Mutating a nanobody against a Bosea DUF6894 protein

The starting design is a 126-residue nanobody, modelled with its binding loops lying across strands and a helix of its target, a DUF6894 domain-containing protein from Bosea. Every structure and outcome here is a computational prediction, and none comes from an assay.

The target sequence: MPRYRFITNNGGDHAVEIECQDDKVAREEARKAFAEAAHDALVDADDFEMTMTVEAKGKVIYRARFSFDGGDVN

The starting nanobody: QVQLVESGGGLVQPGGSLRLSCAASGSNIRFMDSGWYRQAPGKQRELVAHILWVGLAGYADSVKGRFTISRDNAKNTVYLQMNSLKPEDTAVYYCNEQRGSGSGGTPGDNGGYDSWGQGTQVTVSS

Numbering runs sequentially along each chain, with no antibody scheme. The nanobody's CDR2 loop presses L52, W53, V54 and L56 onto a largely nonpolar target surface that includes F6, V16, A37 and M52. In CDR1, R30 and F31 reach the target's helix, while D33 joins Q98 of CDR3 against target H14. Each round mutates the current lead, meaning the best nanobody so far, and is compared with it.

What does Q98→R do at the base of CDR3? It is predicted to be harmless, with no real gain. The glutamine hydrogen-bonds to target H14 and rests against it. Arginine keeps only the packing, while the binder's W53 picks up a contact with target N9. That hydrogen bond seems dispensable, and the starting design remains the current lead.

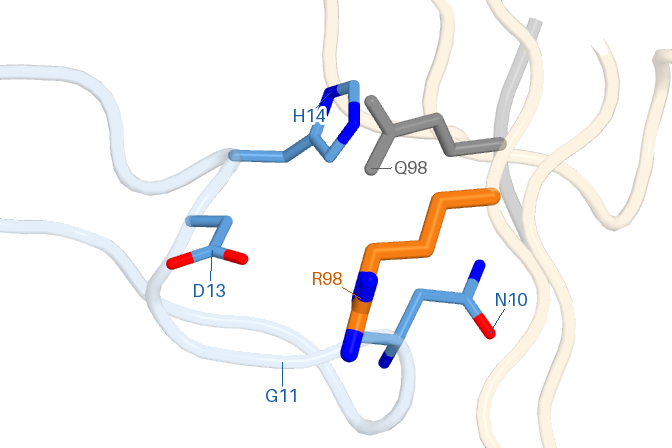
Q98→R near target N10, G11, D13 and H14, with the old side chain in gray, the new one in orange and target residues in blue. Only one of the repeated predictions is pictured each time, with dashes for its possible hydrogen bonds; a bond that most other predictions lack is treated as absent in the text.

How does L52→Y fare in CDR2? It underperforms in silico. The leucine nestles against F6, H14 and V16 on the target's strands, whereas the tyrosine variant cannot be placed with confidence. A longer, rigid ring with a polar tip may not fit that space, so leucine stays.

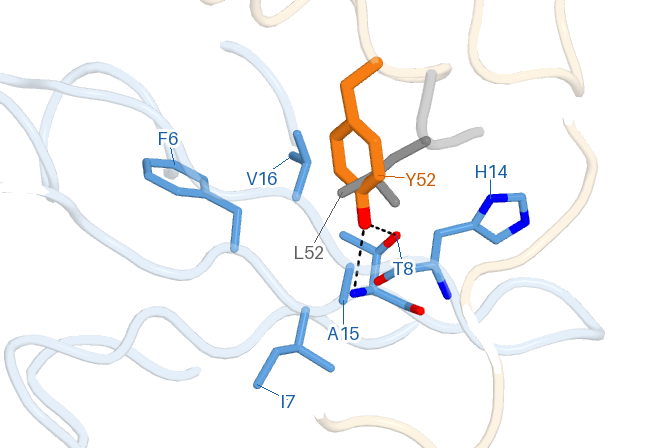
L52→Y among target residues including F6, H14 and V16.

What about V54→W, further along the same loop? This mutation is predicted to be very harmful. The valine sits between strand residues T8 and M52 and helix residues A33 and A37 of the target. No reliable pose emerges with tryptophan, plausibly because it is far too bulky for this recess.

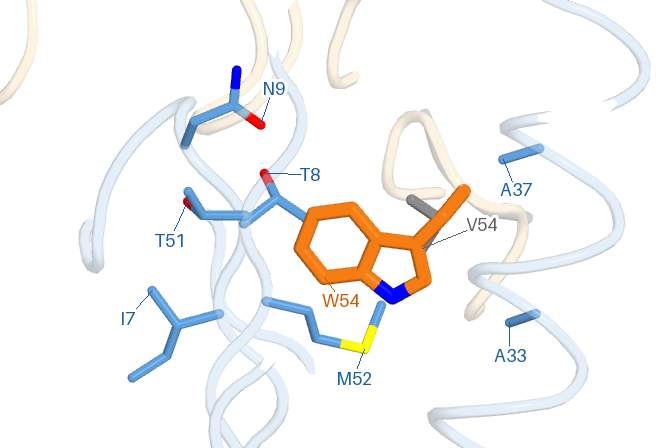
V54→W laid onto the earlier design's pose, with target residues including T8, A33, A37 and M52.

What happens with R30→H in CDR1? The variant performs about like the current lead in silico and is not kept. Arginine forms salt bridges with target D40 and D44. Histidine, shorter and mostly uncharged, simply leans on D40, and the binder's H50 gains a contact with target H14. The salt bridges may add little, as is common where water can compete for the charges.

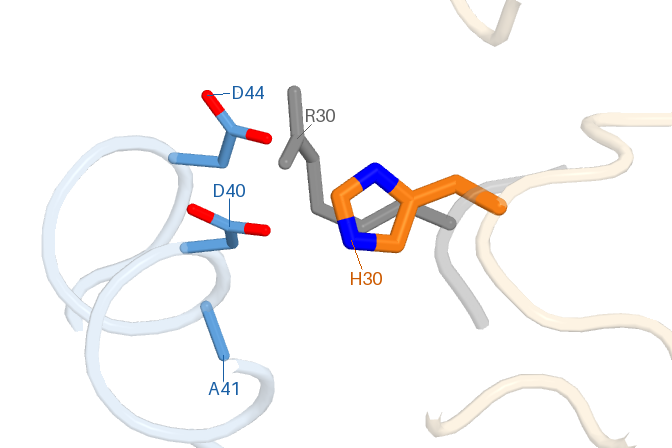
R30→H beside target D40, A41 and D44.

How does F31→L/G55→K, spanning CDR1 and CDR2, compare? It outperforms the starting design in silico and becomes the current lead. Position 31 keeps its backbone hydrogen bond to target N10, but its side chain moves from target A41 to F48. Where G55 has no lasting contact, lysine grazes target E36, a suitably opposite charge.

The pose also shifts: W53 gains packing against target H14 and F48, while R30 loses its packing on target D40 and V54 on target A33. A better-seated W53 could explain the gain, but neither mutation can be credited alone.

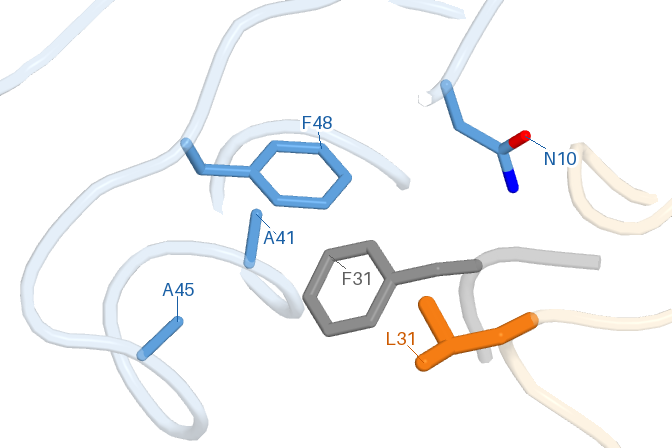
F31→L with target N10, A41, A45 and F48.

What comes of P107→V in the long CDR3 loop? It is predicted to be harmless but no help, and the current lead stands. Proline lies against target A15, while valine makes no consistent contact, which suggests that this packing contributes little.

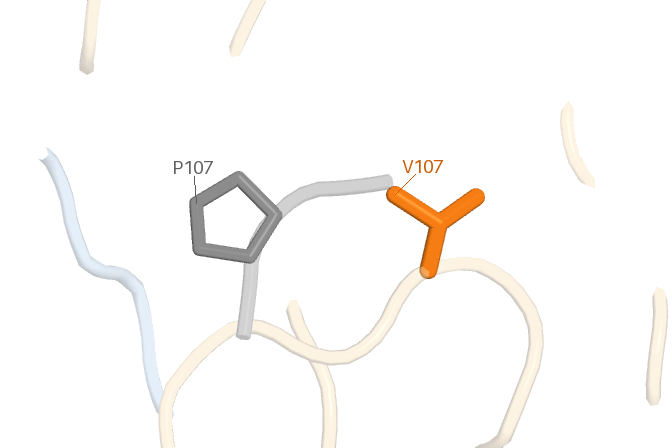
P107→V with the old binder laid onto the new pose and no target residue close enough to draw.

And A57→N, at the end of CDR2? It underperforms by a wide margin in silico. Alanine brushes target V16 and I18, and asparagine brushes only I18, while the binder's S101 gains a hydrogen bond to the backbone of target D13. These small changes do not explain so large a drop, though a polar amide may be ill suited to such greasy neighbors.

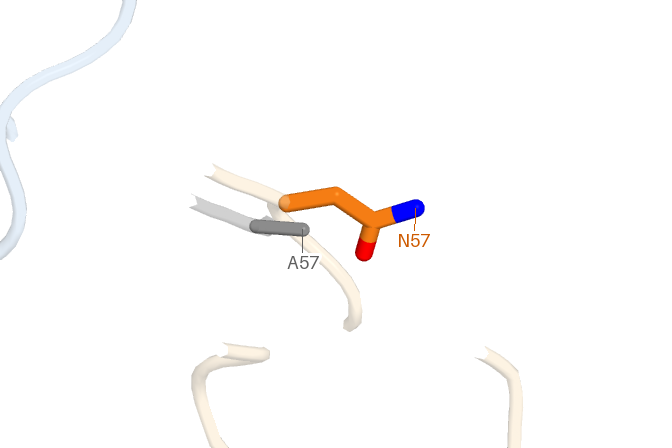
A57→N, with no target residue near enough to be shown.

What is the effect of D33→H in CDR1? It is predicted to be harmful. In the current lead, aspartate both touches and hydrogen-bonds to target H14, and histidine loses the bond. Backbone hydrogen bonds from L31 to target N10 and from S101 to target D13 also go, as does W53's contact with H14. A new backbone bond between G100 and target G12 apparently cannot compensate. The small acid probably helps keep its neighbors in place.

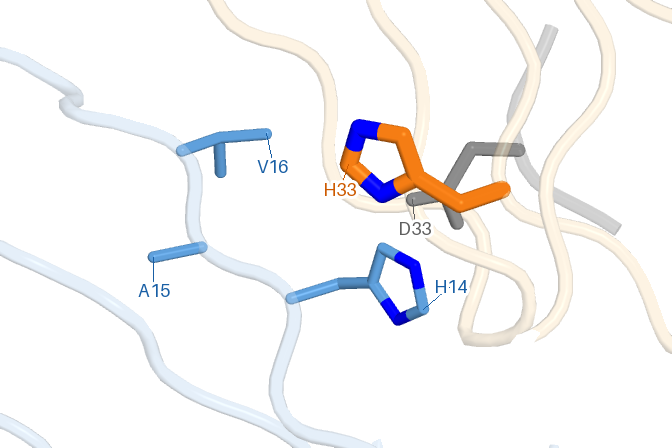
D33→H next to target H14, A15 and V16.

Where does A57→F/S101→R, in CDR2 and CDR3, leave the design? It underperforms badly in silico. In the current lead, A57 skims target V16 and I18, and S101 bonds backbone to backbone with target D13. The variant has no trustworthy pose to compare. Crowding at position 57 would fit the asparagine result too, but this round cannot separate the mutations.

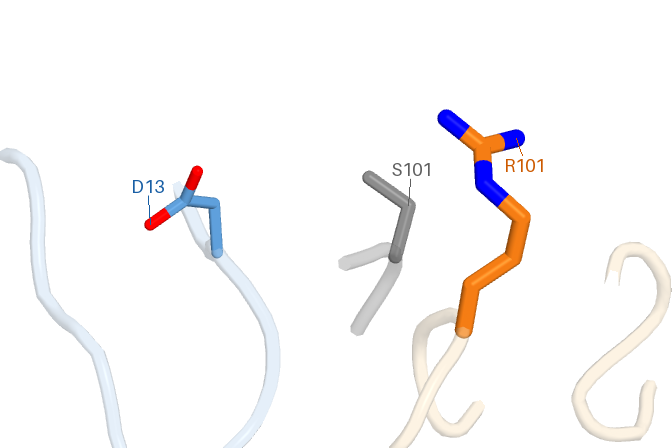
S101→R laid onto the earlier design's pose, beside target D13.

What does G100→D do in CDR3? It is predicted to be helpful, and it joins L31 and K55 in the current lead. Glycine only lightly touches target G12, D13 and H14. Aspartate packs against G12 and hydrogen-bonds to the backbone of D13, and the binder's G102 gains backbone-to-backbone bonds with target D13 and A15. Fastening the loop along this strand seems to outweigh the repulsion expected from placing an acid near D13.

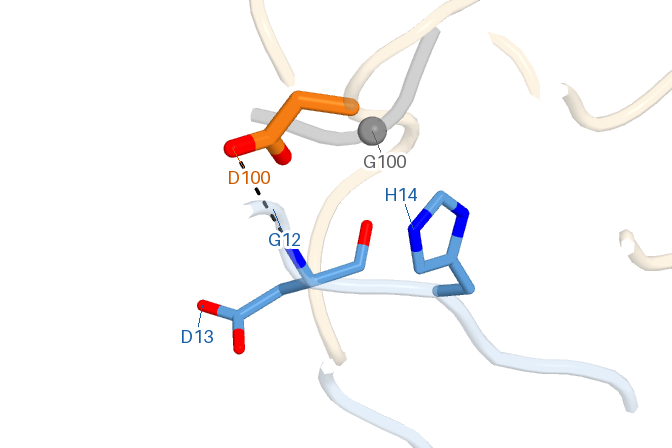
G100→D with target G12, D13 and H14.

How does the CDR3 pair G104→Y/D114→N turn out? It is predicted to be strongly harmful. G104's backbone hydrogen bond to target R5 gives way to glancing tyrosine contacts with target D47 and E49. Position 114 has no stable contact in either form. Elsewhere, R30 and L31 lose their packing on target D44 and F48, respectively, and G102 loses its bond to target A15. The disturbance appears widespread, and either mutation could contribute.

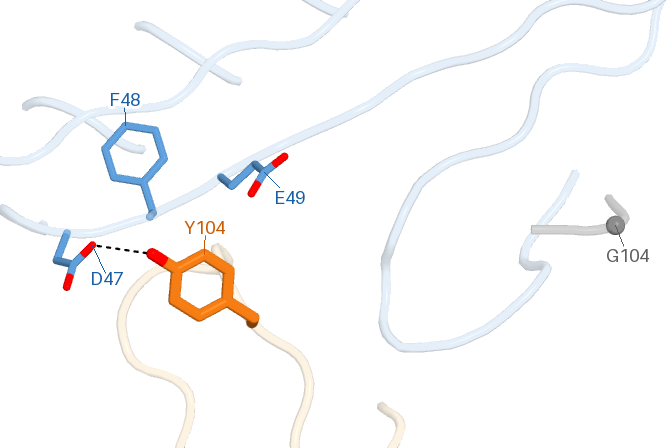
G104→Y near target D47, F48 and E49, with the old binder laid onto the new pose.

What about V54→T, back in CDR2? It underperforms the current lead in silico. Threonine is nearly valine's shape, with a hydroxyl replacing a methyl group. It keeps the contact with target T8 but loses A37 and M52. Taken with the tryptophan result, this suggests that the site needs a side chain both compact and nonpolar.

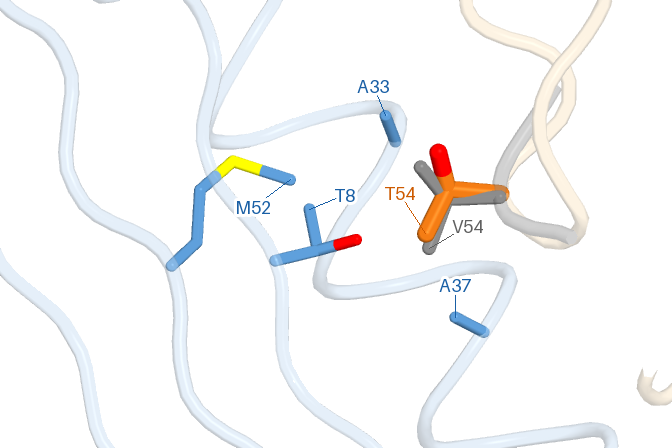
V54→T among target T8, A33, A37 and M52.

What does the combination V54→T/G104→Y give? It is also predicted to be harmful. Threonine again holds only target T8, and tyrosine trades the backbone bond to target R5 for faint contact with R5 and A15. Since V54→T underperforms alone, this round does not establish a separate cost for the tyrosine.

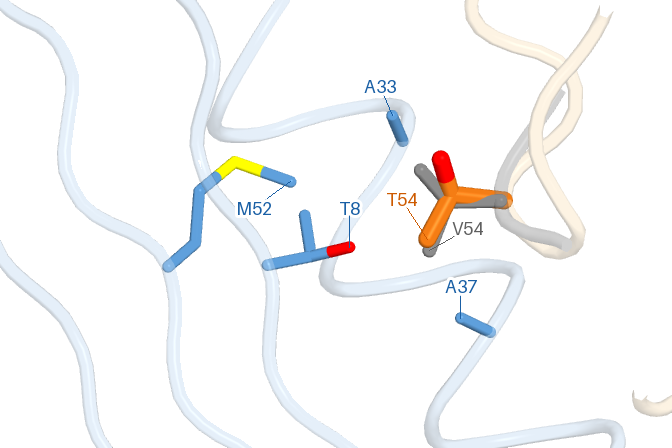
V54→T in the paired variant, with target T8, A33, A37 and M52.

How does G102→S fare in CDR3? It underperforms in silico. Serine keeps the backbone bond to target D13, packs against that residue and adds a backbone hydrogen bond to target R5. However, the bond to target A15 disappears, along with D100's packing on target G12. Glycine's flexibility may be what lets the loop follow the strand.

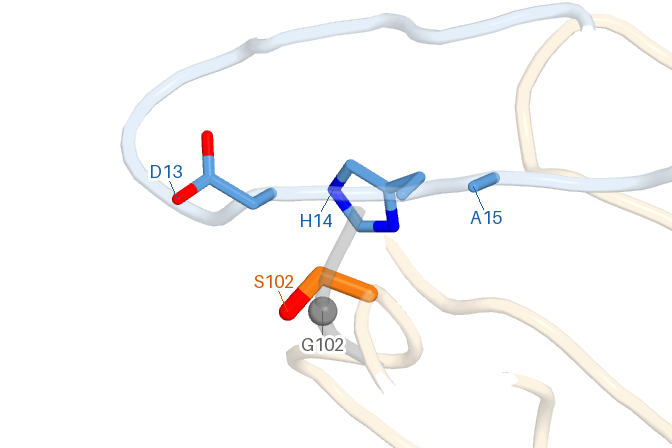
G102→S alongside target D13, H14 and A15.

And S103→N, one residue along? The mutation is predicted to be harmful, so serine stays. Serine makes only slight contact with target R5, I7, D13 and A15, whereas asparagine settles against R5 and forms a backbone hydrogen bond to it. The contacts look firmer and offer no clear explanation for the drop.

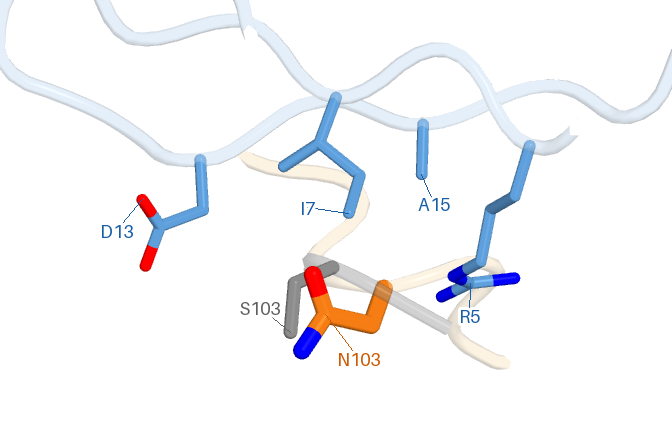
S103→N with target R5, I7, D13 and A15.

What happens with I29→L/Q98→Y, in CDR1 and CDR3? The pair is predicted to be harmless, with no advantage, and is not carried forward. Neither position touches the target consistently in the current lead or the variant, which probably explains the tolerance.

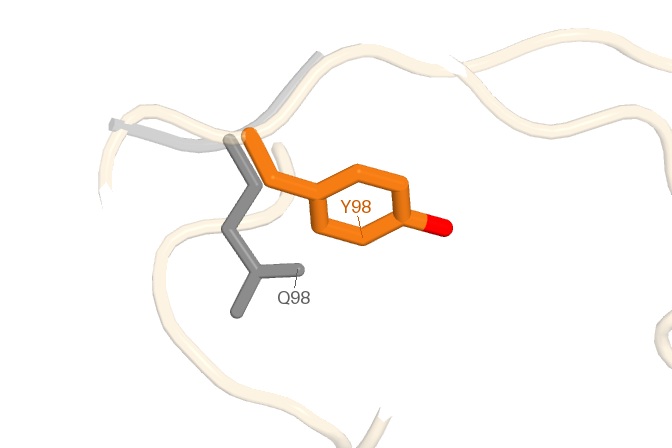
Q98→Y, with no target residue close enough to appear.

The best design overall is F31→L/G55→K/G100→D. It far outperforms the start in silico, although its predicted interface is only moderately confident.

Its sequence: QVQLVESGGGLVQPGGSLRLSCAASGSNIRLMDSGWYRQAPGKQRELVAHILWVKLAGYADSVKGRFTISRDNAKNTVYLQMNSLKPEDTAVYYCNEQRDSGSGGTPGDNGGYDSWGQGTQVTVSS

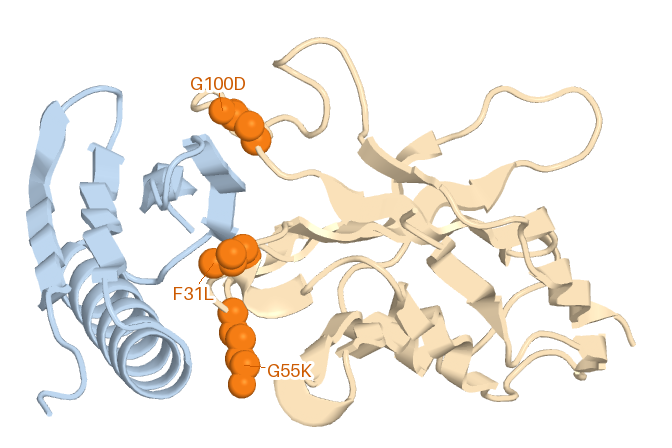
The whole final complex, with the target in pale blue, the binder in pale orange and side chains that differ from the start as orange spheres.

So what does this target want from a binder? The predictions favor a closely fitted hydrophobic CDR2. The large ring of W53 lies against target N10, H14, A37, F48 and M50 and hydrogen-bonds to T8. Around it, L52 covers target H14, A15 and V16, the compact V54 meets T8, A37 and M52, and L56 meets F6, I18 and A33. W53 and L56 are never mutated, so their importance is inferred from contacts alone.

Beside that core, the predictions favor aspartate at 33 to bond with target H14, and aspartate at 100 followed by small residues, including glycine at 102, so that the CDR3 backbone can pair with target D13 and A15. Leucine at 31 and lysine at 55 are favored as a pair: in the final model, the first rests on target F48 and the second forms a salt bridge with target E36.

Positions 29, 30, 98 and 107 tolerate the substitutions tried. The predictions argue against bulky aromatics at 52 or 54, a polar group at 54, histidine at 33, and the larger side chains tried at 57, 102 and 103, even where they bring a new hydrogen bond.